Designing a nanobody against a glycerophosphodiester phosphodiesterase family protein

The target is a glycerophosphodiester phosphodiesterase family protein from Gammaproteobacteria, possibly a single domain of it: MNKILNALCLLATAGAWAAPQLIAHRGGTGDAPENTLPAIKLALENNAEAIWVTVQLSRDGVPVLYRSSDLSALTNSEGKVSSLTAAELAKVDAGWKWGDDSHPWRGKQATIPTLQSVLQQWPHTFFYI

The starting nanobody, numbered sequentially rather than by an antibody scheme, is: QVQLQESGGGLVQAGGSLRLSCAASGRTFSIGTMGWFRQAPGKEREFVATVDRSGSTTVYADFVKGRFTLSRDNAKNMVYLQMNSLKPEDTAVYYCGATNIADIIESEAFYLYWGQGTQVTVSS

The predicted pose of the binder on its target:
């Protein structure tokens, strides 16, 4: 049984004032859709020292990155993350609603990634969940 | 990269104690949660105990609660598993694992780095 979702996720006012830690929340900067690979990549390019991501379980029990309770909040889909498989979620456009009227991330492959793919892509980056 | 090296295994009588150590070296800045897993002959690797990045939170498998204590020394990049009241059922190869996630992780699928294992044998 996967128990990673039982970990306590502290809000990132980490008190290491001897060496302040720059933590990117929601999987990245405000320049890309939250909790997507582009957002994480941009946050790291902007010198984030750690990345905070939000995890939910897909229908097939796979941890994926998505914060809101409904896919319609940010994506071109609707309903719960738990109603779709990870493979289906990988095709959901999490950049669909981002930005102003121009929607610059729509159709740009900013989809819902699995947690494992994110950790493997950045094995030297420190993550909070 | 990150290298993990276990030590402290050996042969002990039932009811006895052992202390396992796991030393992390290399790019240790990115090491998050660390844990211990074990594998008995003919069985799948199973979760034993894990400790988060800060060392403040530990989680134990039910079959070791009250007998095993996991601790972490980040200054030395060490994790220790104190194993008391050992039973023959505890006989296994014990593996140290590490993630790049700060929070508690019990699933071995998220552990990116592994040691080579240390044998623990508990005789009756």
């Amino acid at each position: 049984m996967n128990k990673i979702l039982n970990a306590l996720c502290l809000l990132a006012t980490a008190g290491a004032w001897a060496a302040p830690q720059l933590i990117a929340h929601r999987g990245g900067t405000g320049d890309a859709p939250e909790n997507t690979l582009p957002a994480i990549k941009l946050a790291l390019e902007n010198n984030a020292e750690a990345i905070w991501v939000t995890v939910q379980l897909s229908r097939d029990g796979v941890p994926v990155l998505y914060r809101s309770s409904d896919l319609s909040a940010l994506t071109n889909s609707e309903g719960k993350v738990s109603s779709l498989t990870a493979a289906e979620l990988a095709k959901v456009d999490a950049g669909w609603k981002w930005g102003d009227d121009s929607h610059p991330w729509r159709g740009k492959q900013a989809t819902i990634p699995t947690l494992q793919s994110v950790l493997q892509q950045w094995p030297h980056t420190f993550f909070y969940i | 990269q990150v290298q993990l090296q276990e030590s402290g295994g050996g042969l002990v009588q039932a009811g006895g104690s052992l202390r396992l150590s796991c030393a992390a070296s290399g790019r240790t800045f990115s090491i998050g949660t660390m844990g211990w897993f074990r594998q008995a002959p003919g069985k799948e690797r199973e979760f034993v105990a894990t400790v988060d990045r800060s060392g403040s939170t530990t989680v134990y498998a039910d079959f070791v609660k009250g007998r095993f204590t996991l601790s972490r020394d980040n200054a030395k990049n060490m994790v220790y598993l104190q194993m008391n009241s050992l039973k023959p059922e505890d006989t296994a190869v014990y593996y140290c694992g590490a993630t790049n996630i700060a929070d508690i992780i019990e699933s071995e699928a998220f552990y990116l780095y592994w040691g080579q294992g240390t044998q623990v044998t508990v005789s009756s």

All structures and outcomes here are computed, not measured, so real binding may differ.

What happens when the starting nanobody takes F29S and I105Q together? F29, in CDR1, has no steady target contact, and I105, in CDR3, only grazes the target's I129.

Prediction: The pair is expected to enhance affinity and becomes the current lead. S29 brushes the target's F126, and Q105 still grazes I129. The binder's R27 gains a hydrogen bond to the target's H124, while Q1, A109 and Y113 lose theirs to the target. These shifts do not clearly explain the gain, and neither substitution can be credited alone.

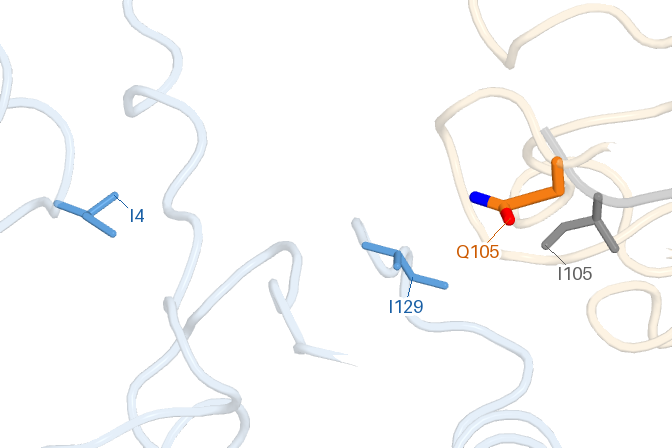
I105Q near the target's I4 and I129, with the old side chain gray, the new one orange and target residues blue. Here and below, any dashes link polar atoms that lie close in one sampled model; a bond that most other predictions lack is treated as absent in the text.

How does the current lead respond to F110V with Y113W, both in CDR3? F110 lies against the target's V55, P63, L115 and I129, while Y113 just reaches its P123.

Prediction: Predicted affinity is about the same, so neither is kept. V110 contacts L115 and L119, W113 remains marginal, and the binder's N100 gains contact with L119, including a hydrogen bond to its backbone. The new contacts may offset those lost with the ring.

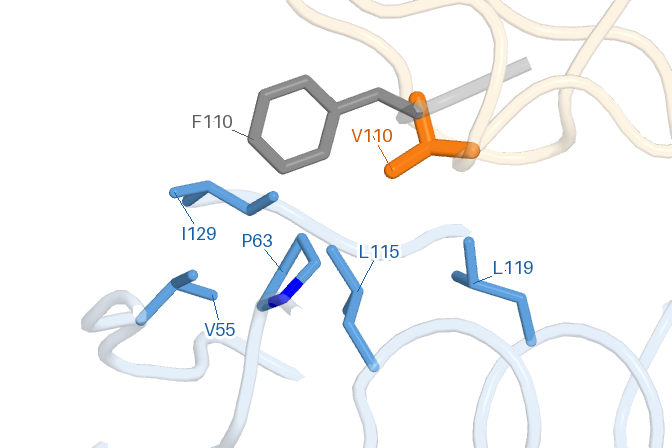
F110V with the target's V55, P63, L115, L119 and I129.

What about A109L? This CDR3 alanine makes only faint contact with the target's P63.

Prediction: Binding is predicted to strengthen greatly, and A109L joins the current lead. L109 rests against P63. The longer side chain probably spans a gap that a methyl group cannot, burying the nonpolar face of the proline ring.

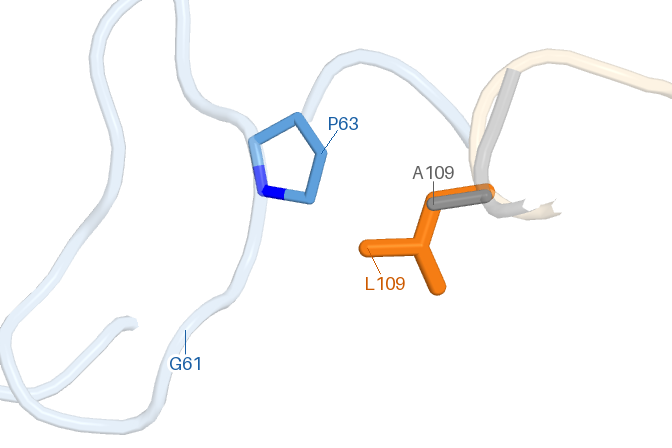
A109L beside the target's G61 and P63.

What follows from N100L, also in CDR3? N100 hydrogen-bonds to the backbone of the target's W122 and T125, leans on P123, and pairs backbone to backbone with F127.

Prediction: The nanobody is far less likely to bind, by the model, which finds no reliable placement for it. Leucine is close to asparagine in size but lacks its amide, so the likely cause is the loss of side-chain hydrogen bonds that anchor CDR3. N100 stays.

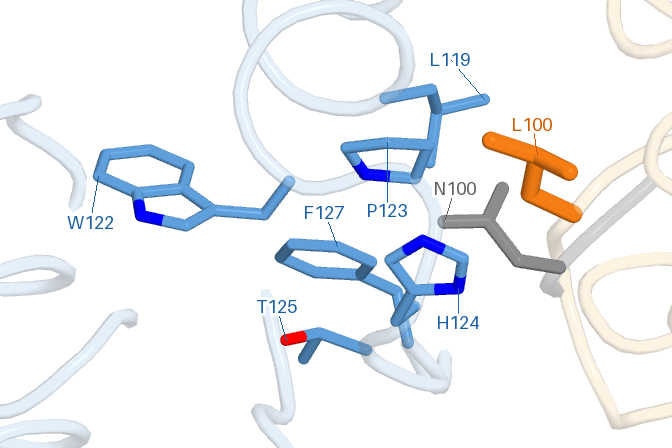
N100L with the target's L119, W122, P123, H124, T125 and F127.

Where does L112S take the design? L112, in CDR3, sits against L119 on a target helix.

Prediction: Predicted affinity is much lower, and the leucine is retained. S112 hardly reaches L119. A short polar side chain presumably leaves this hydrophobic surface poorly covered.

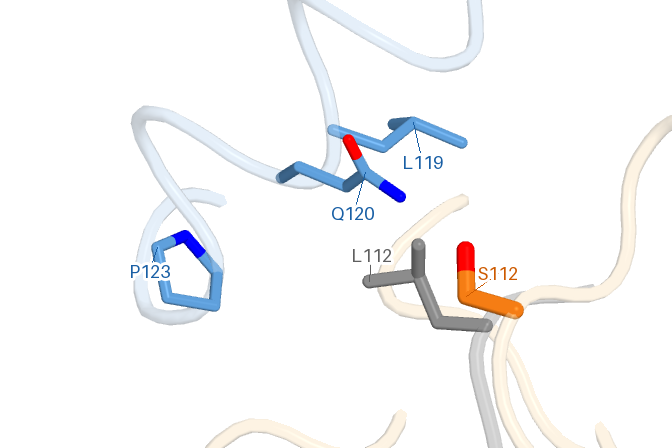
L112S facing the target's L119, Q120 and P123.

What do T33P and Q105G do as a pair? T33, in CDR1, makes no steady contact with the target, and Q105 skims the target's I129.

Prediction: They are expected to reduce affinity and are set aside. Neither new residue holds a target contact, and the binder's I101 loses touch with the target's F127. Proline restricts a backbone and glycine loosens it, so either could disturb the loops, but this round cannot separate them.

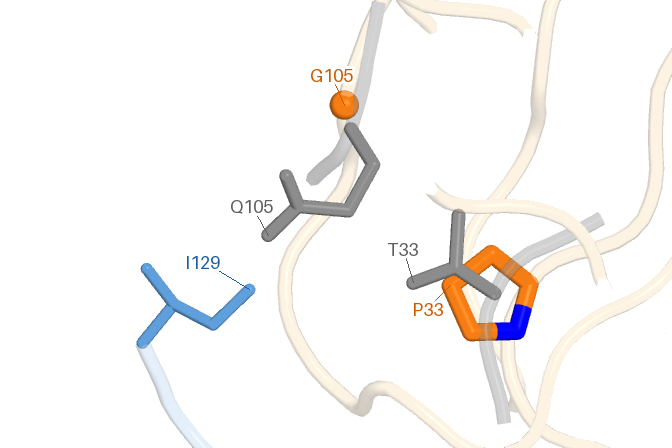
Q105G and T33P, with the target's I129.

How does L112F compare with the current lead? Again, the binder's leucine rests on the target's L119.

Prediction: This substitution is predicted to weaken binding sharply and is dropped. F112 contacts both Q116 and L119, and the binder's F110 picks up the target's I129, so the contacts alone do not explain the loss. Taken with the serine result, it suggests that the site needs leucine's size and shape as well as its hydrophobicity.

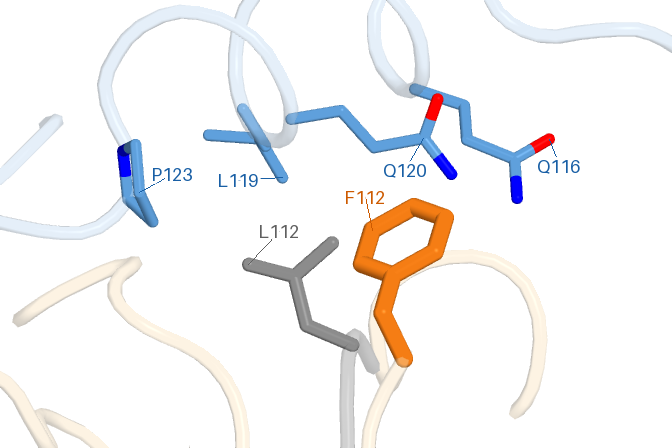
L112F with the target's Q116, L119, Q120 and P123.

What is the effect of L109D? The binder's L109 currently covers the target's P63.

Prediction: Predicted affinity is far lower, so L109 remains. D109 finds no lasting target contact. A carboxylate is costly to take out of water, and a proline ring offers it no hydrogen bond in return. Alanine, leucine and aspartate together point to a need for nonpolar reach here.

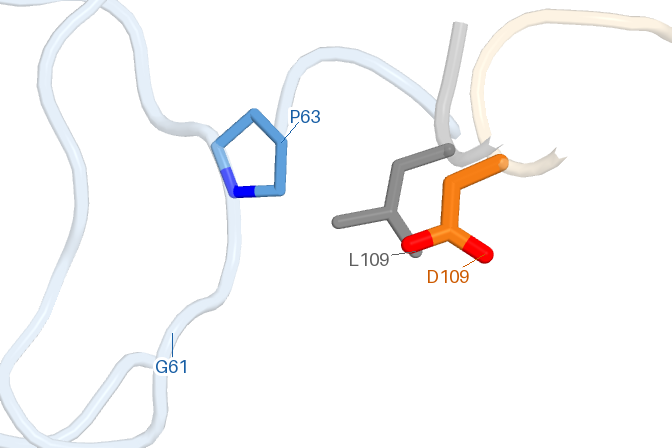
L109D beside the target's G61 and P63.

Suppose CDR1 takes G32K: what then? G32 makes only glancing contact with the target's F126.

Prediction: By the model, the nanobody is much less likely to bind, and the glycine stays. K32 does lie against F126, and the binder's N100 gains contact with the target's L119. However, N100 loses its hydrogen bonds to the backbone of T125 and F127, and the binder's I101 loses F127 too. The lysine seems to crowd CDR3 out of position.

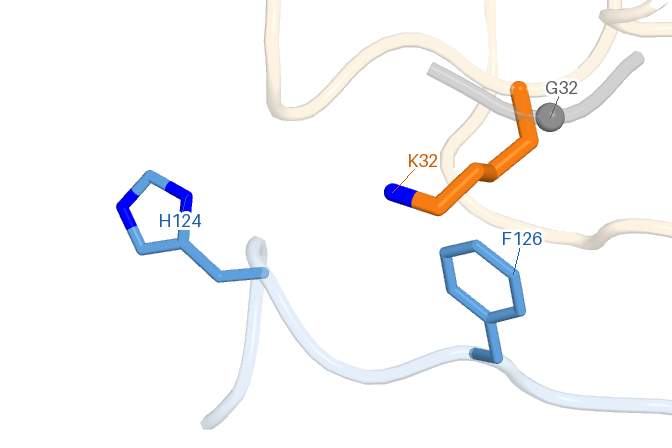
G32K near the target's H124 and F126.

What does D103S do? D103, in CDR3, lies along the target's Y128 and hydrogen-bonds to the backbone of I129.

Prediction: It is expected to reduce affinity and is not adopted. S103 keeps only a light touch on I129, with neither the hydrogen bond nor the Y128 contact. Serine can form hydrogen bonds, but its small side chain may not hold the required geometry.

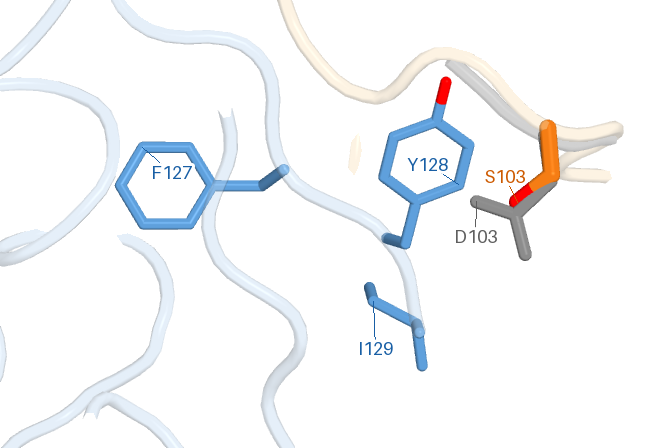
D103S with the target's F127, Y128 and I129.

And D103Y? The comparison is again with the aspartate, which contacts the target's Y128 and bonds to its I129 backbone.

Prediction: Binding is predicted to weaken greatly, so D103 is kept. Y103 still meets Y128, but the hydrogen bond is gone. Contact with Y128 is apparently not enough, and the bulky ring may fit poorly besides.

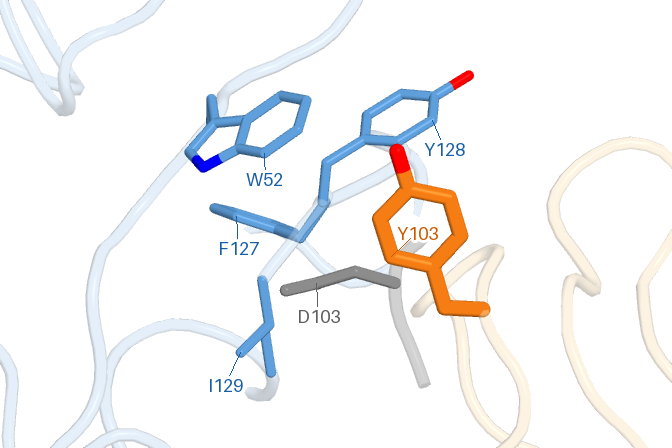
D103Y with the target's W52, F127, Y128 and I129.

What comes of A102L, one position earlier in CDR3? A102 pairs its backbone with that of the target's F127 and touches Y128.

Prediction: Predicted affinity is higher, and A102L enters the current lead. L102 keeps both interactions and extends to the target's P20 and F126. The binder's R53, in CDR2, also gains the target's W17, and D103 settles closer to I129. Leucine likely fills space among these rings without disturbing the backbone pairing.

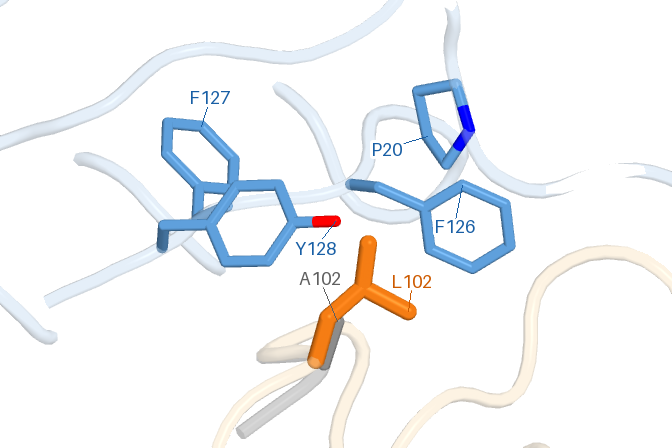
A102L among the target's P20, F126, F127 and Y128.

How does D103T fare in this background? D103 now contacts the target's Y128 and I129 and still hydrogen-bonds to the I129 backbone.

Prediction: Expected affinity is essentially unchanged, and the current lead stands. T103 preserves the hydrogen bond but gives up the close packing, and the binder's S30 loses the target's H124. Of the replacements tried here, only threonine keeps that bond and only threonine holds level. This suggests that the bond matters more than the charge, although serine and tyrosine were tried before A102L.

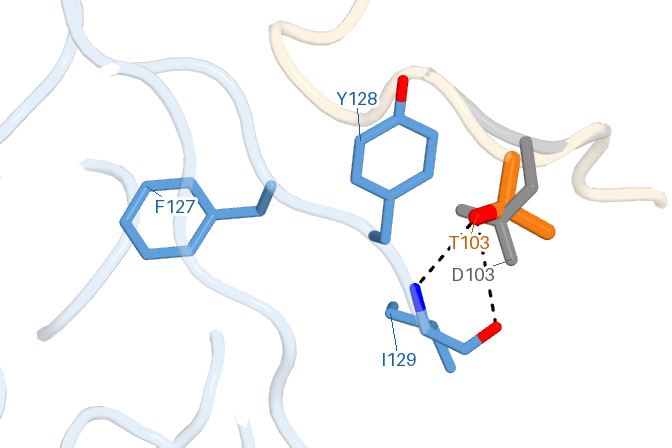
D103T with the target's F127, Y128 and I129.

What happens with R27E and Q105R together? R27, in CDR1, rests on the target's H124, and Q105 lightly touches its I129.

Prediction: The nanobody is about as likely to bind as before, by the model, and neither substitution is carried forward. E27 keeps the H124 contact and adds a hydrogen bond, while R105 lies against I129 and bonds to its backbone. Meanwhile the binder's N100 loses a hydrogen bond to the target's P123 backbone, and F110 loses P63. Gains at the edges may be cancelled by losses at the center.

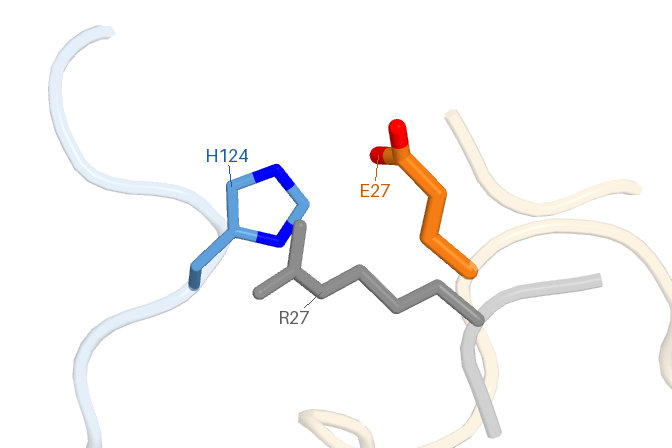
R27E beside the target's H124.

What about combining L102M and F110W? L102 contacts the target's P20, F126 and Y128 and pairs with the F127 backbone, while F110 covers its V55, P63 and L115.

Prediction: The combination is expected to reduce affinity substantially and is discarded. M102 loses P20 but keeps the rest, W110 adds I129, and the binder's N100 loses its hydrogen bond to the P123 backbone. A looser fit from methionine or crowding from tryptophan could be responsible, but neither is tested alone.

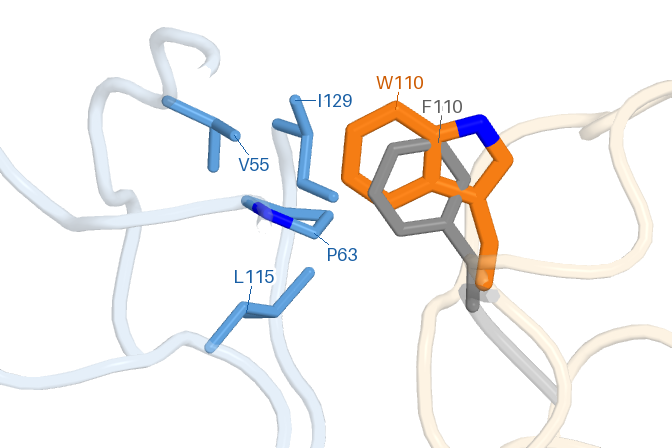
F110W with the target's V55, P63, L115 and I129.

The best design overall carries F29S, A102L, I105Q and A109L. Its interface is modelled with confidence, and its predicted affinity is much higher than that of the starting nanobody: QVQLQESGGGLVQAGGSLRLSCAASGRTSSIGTMGWFRQAPGKEREFVATVDRSGSTTVYADFVKGRFTLSRDNAKNMVYLQMNSLKPEDTAVYYCGATNILDIQESELFYLYWGQGTQVTVSS

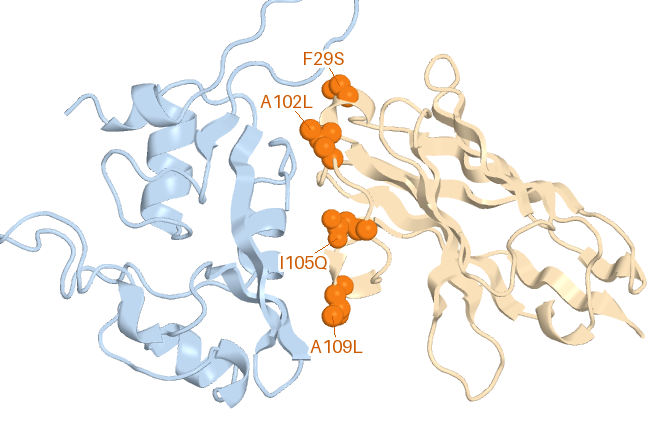
The whole complex, with the target pale blue, the binder pale orange and side chains that differ from the start as orange spheres.

What, then, does this target want from a binder? The predictions favor a CDR3 that runs along the target's loop from W122 to I129 and satisfies its backbone. Binder position 100 calls for asparagine, which hydrogen-bonds to the backbone of W122, P123 and T125. The main chain at 100 and 102 pairs with the target's F127. Position 103 needs a compact polar residue that bonds to the I129 backbone, such as aspartate or threonine.

Around these anchors, the predictions favor well-fitted hydrophobic side chains: leucine at 102 against the target's P20, F126 and Y128, leucine at 109 on P63, and leucine at 112 against L119, Q120 and P123. The binder's I101 and F110 complete the nonpolar surface, the first against the target's L119, F127 and I129 and the second against V55, P63 and L115, though 110 may tolerate valine.

The predictions disfavor leucine at binder position 100, serine or tyrosine at 103, aspartate at 109, serine or phenylalanine at 112, and lysine in place of G32. Added contacts appear to help only when the side chain fits its site and leaves the hydrogen bonds to the target's backbone intact.